# Tuning a minibinder against a Streptomyces SH3b domain

The target, an SH3b domain-containing protein from Streptomyces: MTAGAVGAAEPDGIDIAEAGGTDIAEMDVEAAAARSYPVVADVNVRSGPGTSYAKVGRVQAGTRVSISCQRPGETVTGPTGTSKIWDKIGSGRYVSDTYVRTGSNGYVAPRC

The starting design, an 82-residue minibinder: QVSKKAIKIFKAIIAFTKKLGKKGPKNPDEMINKIKELFREYKKEGFTLKEVRAMKKYYEKKDPDDSSNWLVALGEKVLKEQ

Folding the sequences together gives this model.
């Protein structure tokens, strides 16, 4: 059981705790911790899955965000590569997955 | 205030980054390090912090989420290094 939040929280470069892949998705569970990932460069928060949507905030590099669901949108090239995946991090709050260190090229949370 | 030379340099960096982003796995450390190396080479060739800051202002007007925006921030950090 990868209740994996254990020991992964420290901003001091520990976010890379390659999680000894113990596991598998499924973790709507715990309260909060599932699907929390650090942002790797400052990024605008958009009201929808694209840069044509209104800017509704900004997240600084190093901040962890919780991804409630993911969906396709505008293709962006960011520090993790090129992707059409956008991460919902709150009601009406989306960021391009290319700014989020999820450790995966694909989806790590439910689709929206 | 933005020179044609600086624009050409940034276009080259953007093109390199997009090529790298299509090839690599989702690992920003490797991508960021390769791009830092490229900025260091341009610094040795005379590309200046003032020029990077002018490009920062230029790209802020175009699109804050364009791939060029995070590259400008990275370039500023690298050109500030001793």
């Amino acid at each position: 059981m990868t209740a994996g939040a254990v020991g992964a929280a420290e901003p001091d470069g520990i976010d890379i705790a390659e999680a000894g892949g113990t596991d598998i998705a499924e973790m709507d569970v715990e309260a909060a911790a599932a699907r929390s990932y650090p942002v790797v460069a400052d990024v605008n928060v958009r009201s929808g899955p694209g840069t044509s949507y209104a800017k509704v905030g900004r997240v600084q590099a190093g901040t962890r965000v919780s991804i409630s669901c993911q969906r396709p949108g505008e293709t962006v090239t960011g520090p993790t590569g090129t992707s059409k995946i956008w991460d919902k991090i709150g009601s009406g709050r989306y960021v391009s997955d290319t700014y989020v260190r999820t450790g995966s090229n694909g989806y790590v949370a439910p689709r929206c | 205030q933005v020179s044609k030379k600086a624009i050409k340099i940034f276009k080259a960096i953007i093109a390199f980054t997009k090529k790298l982003g299509k090839k690599g796995p989702k690992n920003p450390d490797e991508m960021i390090n390769k791009i830092k190396e490229l900025f260091r080479e341009y610094k040795k060739e005379g590309f200046t912090l003032k020029e990077v800051r002018a490009m920062k202002k230029y790209y802020e007007k175009k699109d804050p989420d364009d791939s060029s925006n995070w590259l400008v921030a990275l370039g500023e950090k690298v050109l500030k290094e001793q």

The binder starts out against the target's Thr77, Gly78, Pro79 and Thr80, a run of small residues, with Tyr99 alongside. It also reaches the target's charged Asp97 and Arg101 and a loop carrying Asn105. All structures and outcomes here are computational predictions, and none is measured in an experiment. Each trial mutates the best design so far, called the reference.

1. What happens with Lys26→Glu and Asp63→Leu, both in binder loops? The design ranks worse, and the model cannot place it reliably. Lys26 forms a salt bridge with target Asp97 in the reference, so a negative charge may be repelled there. Asp63 has no lasting contact, but its mutation could contribute too.

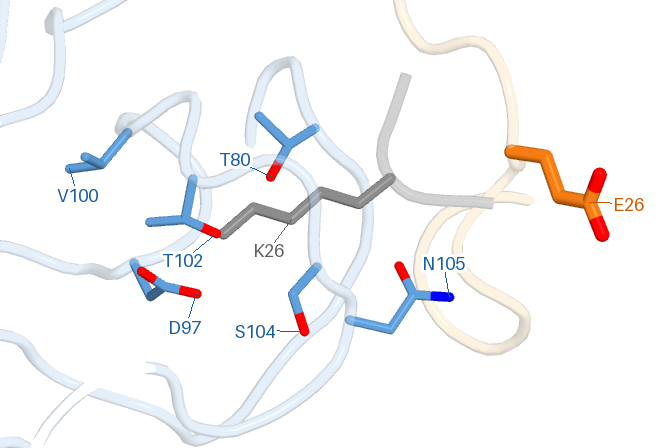
Lys26→Glu on the earlier pose near target Asp97 and Asn105, with the old side chain gray, the new one orange and target residues blue. Throughout, dashed lines are the polar contacts of just the one model drawn; the description keeps to bonds found in a majority of the models.

2. How does helix 2 take Met31→Lys and Leu38→Glu? The result is a predicted loss, with no clear binding position. In the reference, Met31 rests against target Pro79, while Leu38 has no steady partner on the target. Charging these hydrophobic positions could disturb either the interface or the binder's own fold.

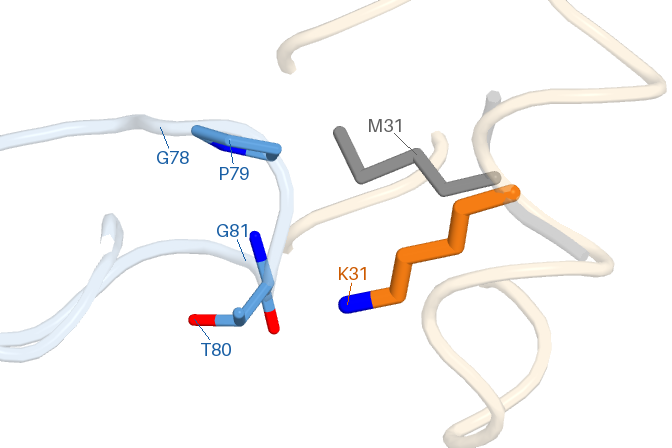
Met31→Lys on the earlier pose, beside target Pro79 and Thr80.

3. What does Pro25→Arg do in the loop after helix 1? It brings a large predicted gain and becomes the reference. Proline only grazes target Thr80 and Asn105. Arginine hydrogen-bonds to both, lies against target Gly81 and forms a salt bridge with target Asp97, so its reach and charge seem to suit this polar patch. The binder also shifts, bringing its Met31 against target Thr80 and Gly81 and its Ile32 against target Pro79.

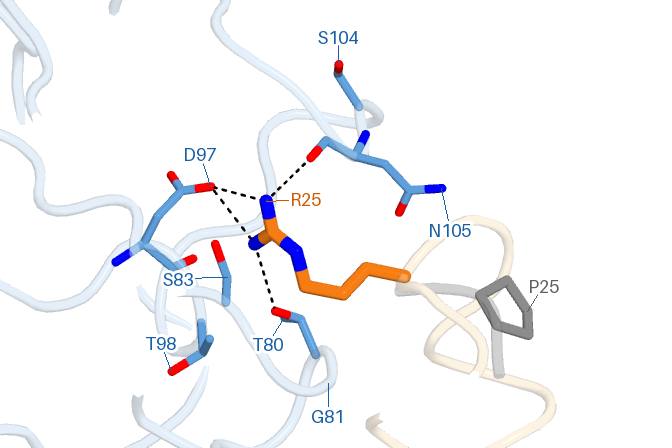
Pro25→Arg among target Thr80, Gly81, Asp97 and Asn105.

4. What about Lys26→Tyr in that loop, with Asp29→Pro and Ile32→Leu in helix 2? Predicted affinity is lower. Tyrosine bonds to the backbone of target Thr80 and Gly81, but proline gives up the salt bridge to target Arg101, and leucine meets target Ala19 instead of Pro79. The new contacts apparently fail to repay the old.

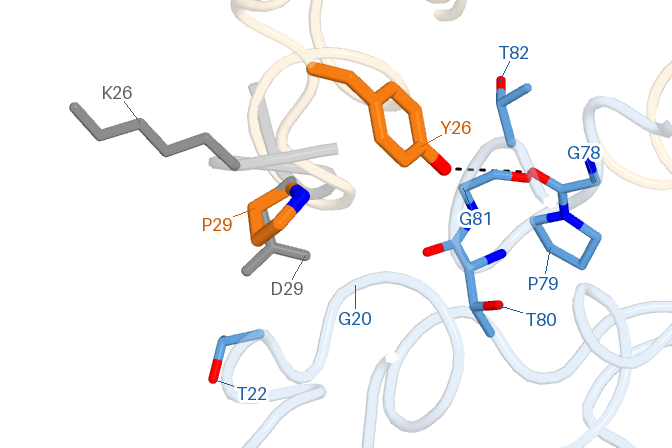
Lys26→Tyr and Asp29→Pro near target Gly20, Thr80 and Gly81, with the old binder overlaid on the new pose.

5. What follows from Gly21→Leu in helix 1? The design is far less likely to bind, by the model, and has no dependable pose. The backbone of Gly21 hydrogen-bonds to that of target Thr82, a close approach that a bulky side chain probably obstructs.

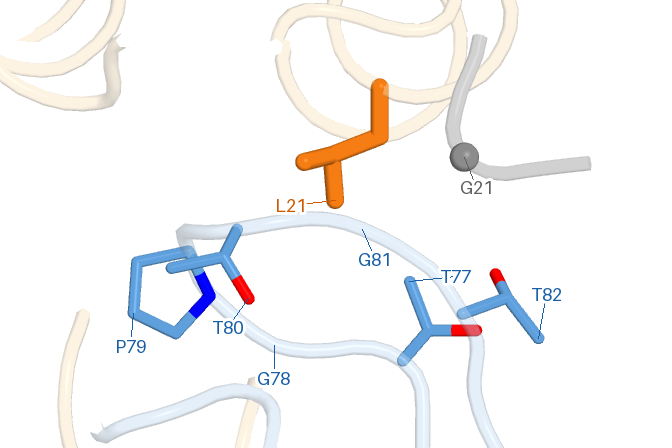
Gly21→Leu beside the target stretch from Thr77 to Thr82.

6. How do Met31→Tyr, Ser67→Asn and Trp70→Arg fare together? They rank far worse, leaving the binder's placement uncertain. In the reference, Met31 covers target Pro79 to Gly81, loop residue Ser67 skims target Thr77, and Trp70 in helix 4 lies against target Gly78, Pro79 and Tyr99. Losing that broad aromatic surface is a plausible cause, though the trial does not isolate it.

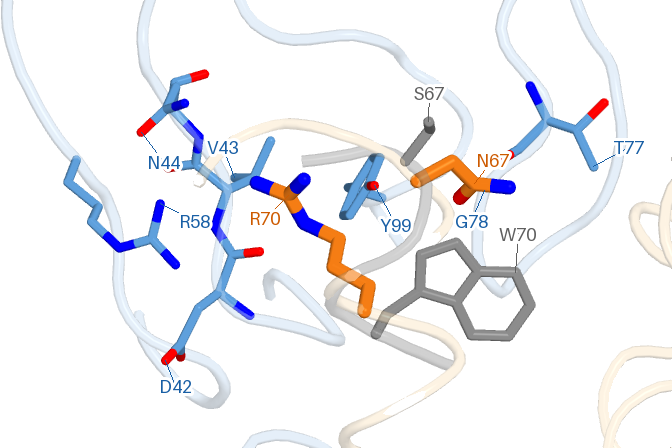
Trp70→Arg and Ser67→Asn on the earlier pose, near target Thr77, Gly78 and Tyr99.

7. What is the effect of Ile32→Trp in helix 2? It is a large predicted loss. Tryptophan keeps isoleucine's contact with target Pro79 and even adds a hydrogen bond to its backbone, so the contacts alone do not explain the result. The binder does move, perhaps to make room for the larger ring.

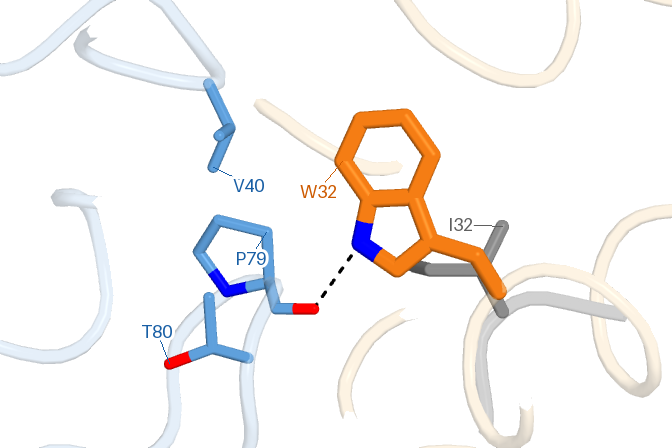
Ile32→Trp with target Val40, Pro79 and Thr80.

8. How does Gly21→His compare with the reference? Predicted affinity is much lower. The model no longer settles on a pose, whereas glycine holds a backbone bond to target Thr82. With both a polar ring and hydrophobic leucine faring badly here, size is the likely problem.

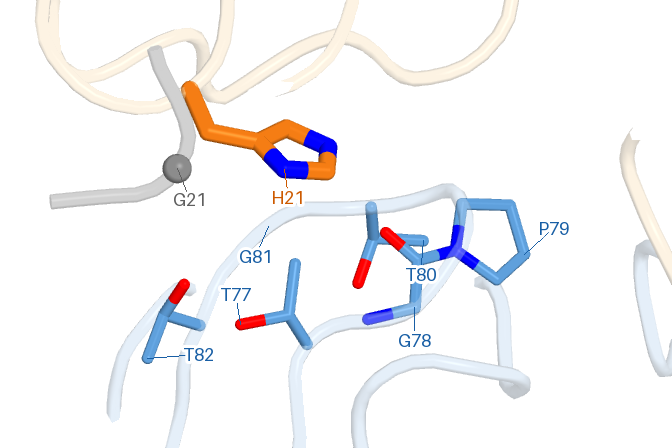
Gly21→His near target Thr80, Gly81 and Thr82.

9. What comes of Arg25→Lys, with Lys77→Leu and Val78→Ile in helix 4? The variant ranks far worse and cannot be placed with confidence. Lysine keeps the charge but lacks arginine's branched hydrogen-bonding head, which may matter around target Thr80, Asp97 and Asn105. The original helix residues have no stable target contacts, though their replacements could act indirectly.

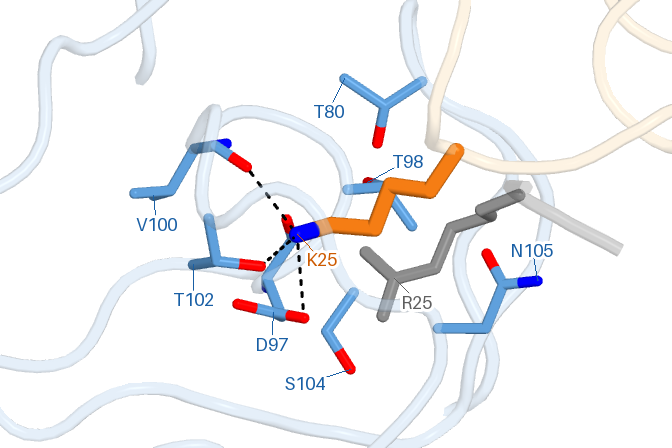
Arg25→Lys with target Thr80, Asp97 and Asn105.

10. And Arg25→Leu alone? The model predicts a large loss. Leucine touches target Gly81 but cannot supply arginine's side-chain hydrogen bonds or salt bridge. The pose changes and binder Met31 comes off target Thr80 and Gly81, suggesting that arginine helps seat helix 2.

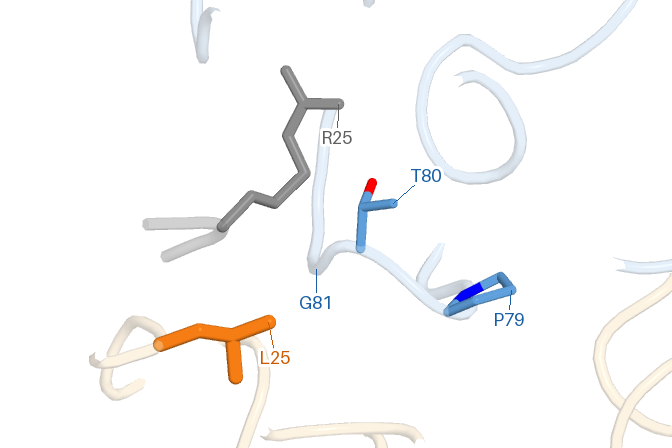
Arg25→Leu near target Pro79, Thr80 and Gly81, with the old binder overlaid on the new pose.

11. Where do Lys18→Glu in helix 1 and Lys26→Gly leave the design? It is less likely to bind, by the model. Glutamate retains little of the packing that Lys18 has against target Thr77, while position 26 makes only marginal contact either way. The binder shifts and its Met31 leaves target Thr80, so looser packing may be responsible.

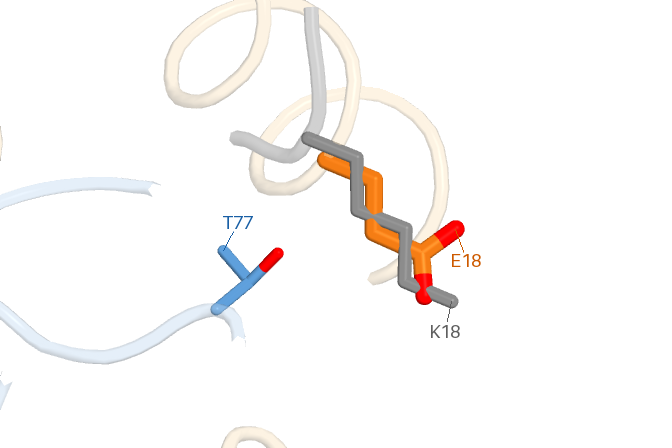
Lys18→Glu next to target Thr77.

12. What if Arg25→Pro is paired with Glu30→Lys in helix 2? Predicted affinity falls sharply. Proline merely brushes target Thr80, arginine's polar network disappears, and position 30 stays without a steady contact. In the shifted pose, binder Asp66 gains a salt bridge to target Arg46, seemingly too little to compensate.

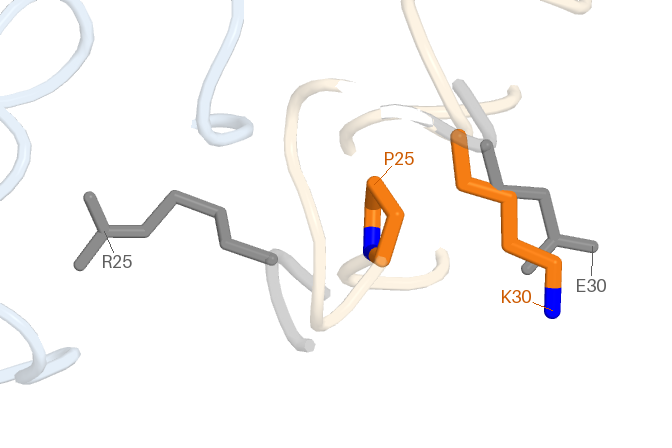
Arg25→Pro and Glu30→Lys, with the old binder overlaid on the new pose and no target residue close enough to draw.

13. How do Arg25→Thr and the helix 4 mutation Ala73→Lys perform? They rank worse. Threonine is polar but probably too short to stand in for arginine, and it hardly reaches target Thr80 and Asn105. Lysine loses alanine's faint touch on target Asp12, and binder Met31 lifts off target Pro79.

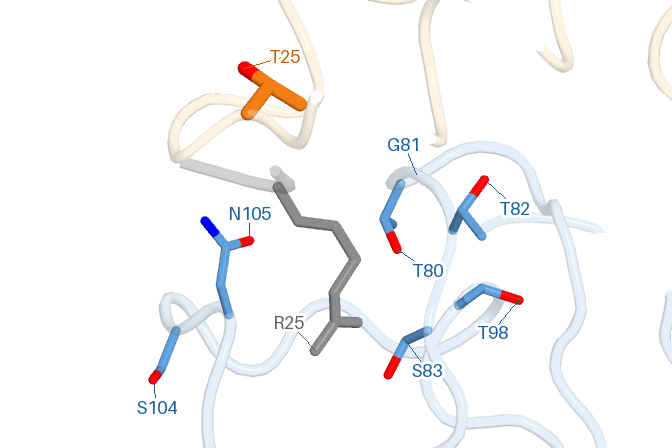
Arg25→Thr near target Thr80, Gly81 and Asn105.

14. What does Lys26→Leu do by itself? It makes binding far less likely, by the model, with no convincing pose. Lys26 only grazes target Asn105 in this reference, so its contacts do not account for so large an effect.

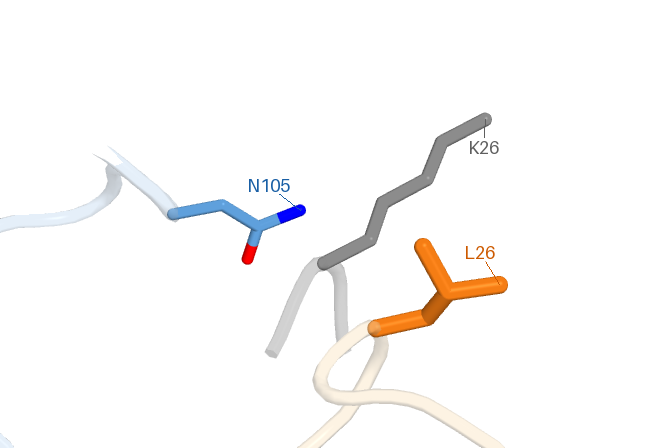
Lys26→Leu beside target Asn105.

15. What happens with the loop mutations Gly24→Ala and Pro64→Gly? The pair ranks better, and both are carried forward. Neither touches much: alanine skims target Thr80 and Gly81, and glycine skims target Arg46 and Thr51. Nearby, however, binder Asp66 gains a salt bridge to target Arg46 and settles against target Thr51 and Val76, while binder Arg25 and Met31 lose some contact. Removing a rigid proline may let the loop adjust, but either mutation could be responsible.

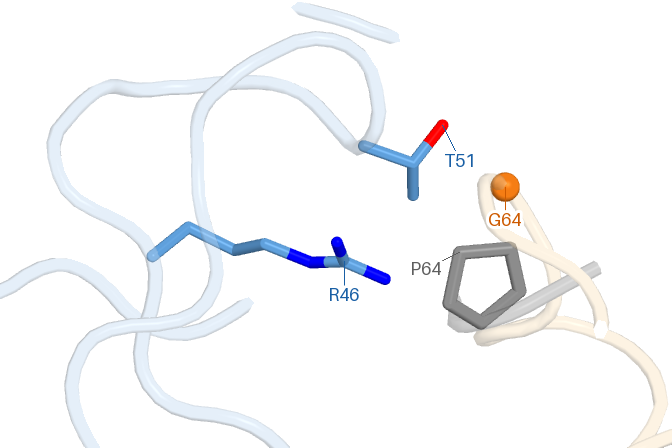
Pro64→Gly near target Arg46 and Thr51, with the old binder overlaid on the new pose.

16. What about Met31→Tyr, Gly64→Asn and Asn69→Gln? Predicted affinity is higher, and this becomes the reference. Tyrosine spans target Pro79, Thr80 and Gly81 and adds a hydrogen bond to the backbone of target Gly78. In helix 4, the longer glutamine bonds to target Arg58, where asparagine only brushes target Asn44. Binder Asn64 stays peripheral, and Arg25 loses its salt bridge to target Asp97. No single mutation can take the credit, but Tyr31, also present in trial 6, evidently can fit.

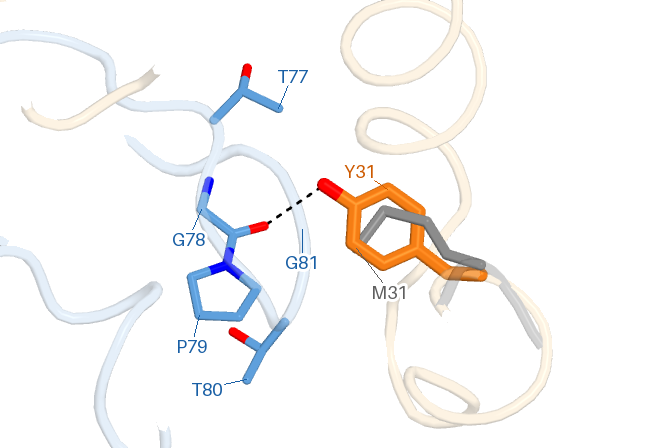
Met31→Tyr along target Thr77 to Gly81, with the old binder overlaid on the new pose.

17. How does the design respond to Lys22→Leu, Lys26→Gln and Gln69→Asp? It shows a predicted loss. Aspartate forms a salt bridge with target Arg58, and binder Arg25 regains its own with target Asp97. However, position 26 loses its bond to the backbone of target Gly103, and binder Ile32, Asp63 and Asp66 lose contacts with target Ile16, Arg46 and Val76, respectively. Position 22 in helix 1 still just touches target Thr82. These scattered losses may outweigh the added charge pairs.

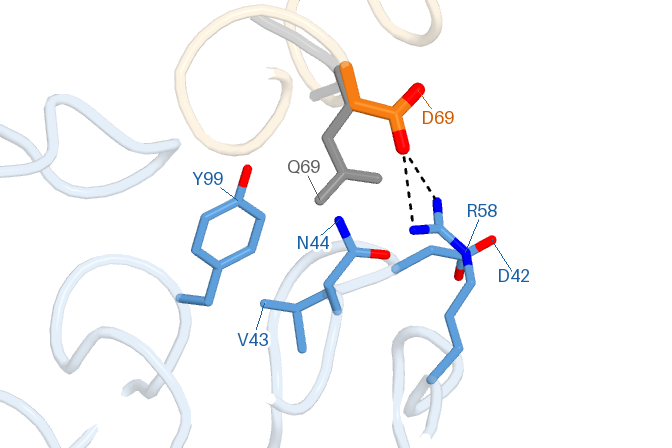
Gln69→Asp with target Asn44, Arg58 and Tyr99.

18. What results from Ala24→Gly, Arg25→Pro and Asn64→Ser? The design ranks worse. All three reference residues touch the target only lightly, and the new glycine and proline actually add backbone bonds to target Asn105. In the other loop, though, binder Asp63 loses its bond to target Arg46, and binder Asp65 lets go of target Asn44 and Lys55. That weakened network is a possible explanation.

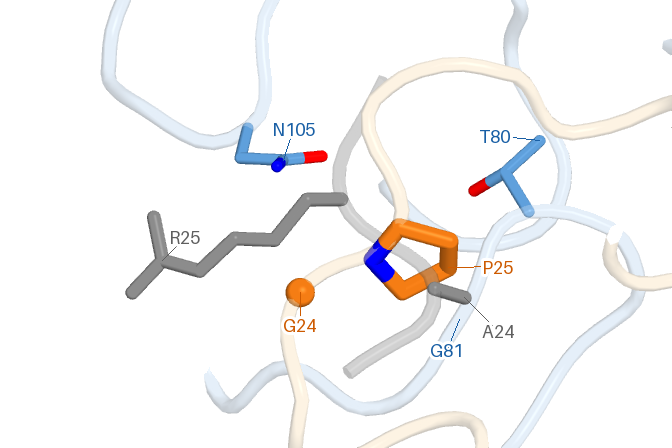
Arg25→Pro and Ala24→Gly near target Thr80, Gly81 and Asn105.

The best design overall comes from trial 16 and ranks far better than the start, with a confidently predicted interface. Its net mutations are Gly24→Ala, Pro25→Arg, Met31→Tyr, Pro64→Asn and Asn69→Gln.

Its sequence: QVSKKAIKIFKAIIAFTKKLGKKARKNPDEYINKIKELFREYKKEGFTLKEVRAMKKYYEKKDNDDSSQWLVALGEKVLKEQ

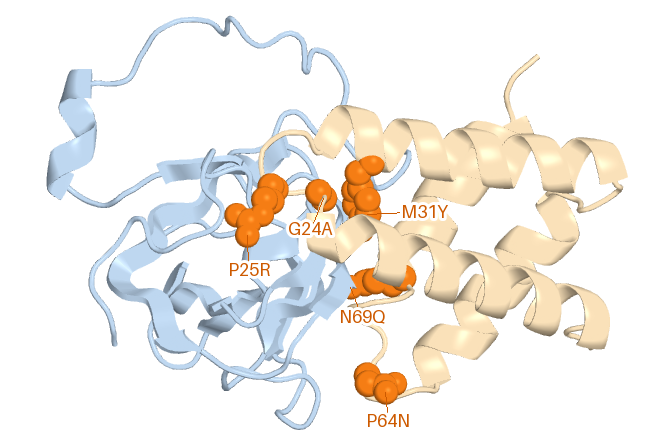
The final complex, with the target pale blue, the binder pale orange and side chains that differ from the start as orange spheres.

The predictions favor a binder that covers the target's Thr77 to Gly81 stretch with aromatic side chains that also hydrogen-bond to its backbone, as binder Tyr31 and Trp70 do. Around them, binder Lys18, Pro28, Ile32 and Leu74 supply packing, and Gly21 allows a close backbone approach to target Thr82. A second, polar patch suits acidic and amide groups: binder Asp65 and Asp66 together engage target Asn44, Arg46 and Lys55, while binder Gln69 reaches target Arg58.

At binder position 25 the predictions favor arginine, although its contacts are faint in the final pose, and at 26 they favor lysine, since every variant replacing it ranks worse. They argue against bulk at 21, tryptophan at 32 and leucine at 25 or 26. Charged residues at 31 or 70 also look unfavorable, though that evidence comes only from combined mutations.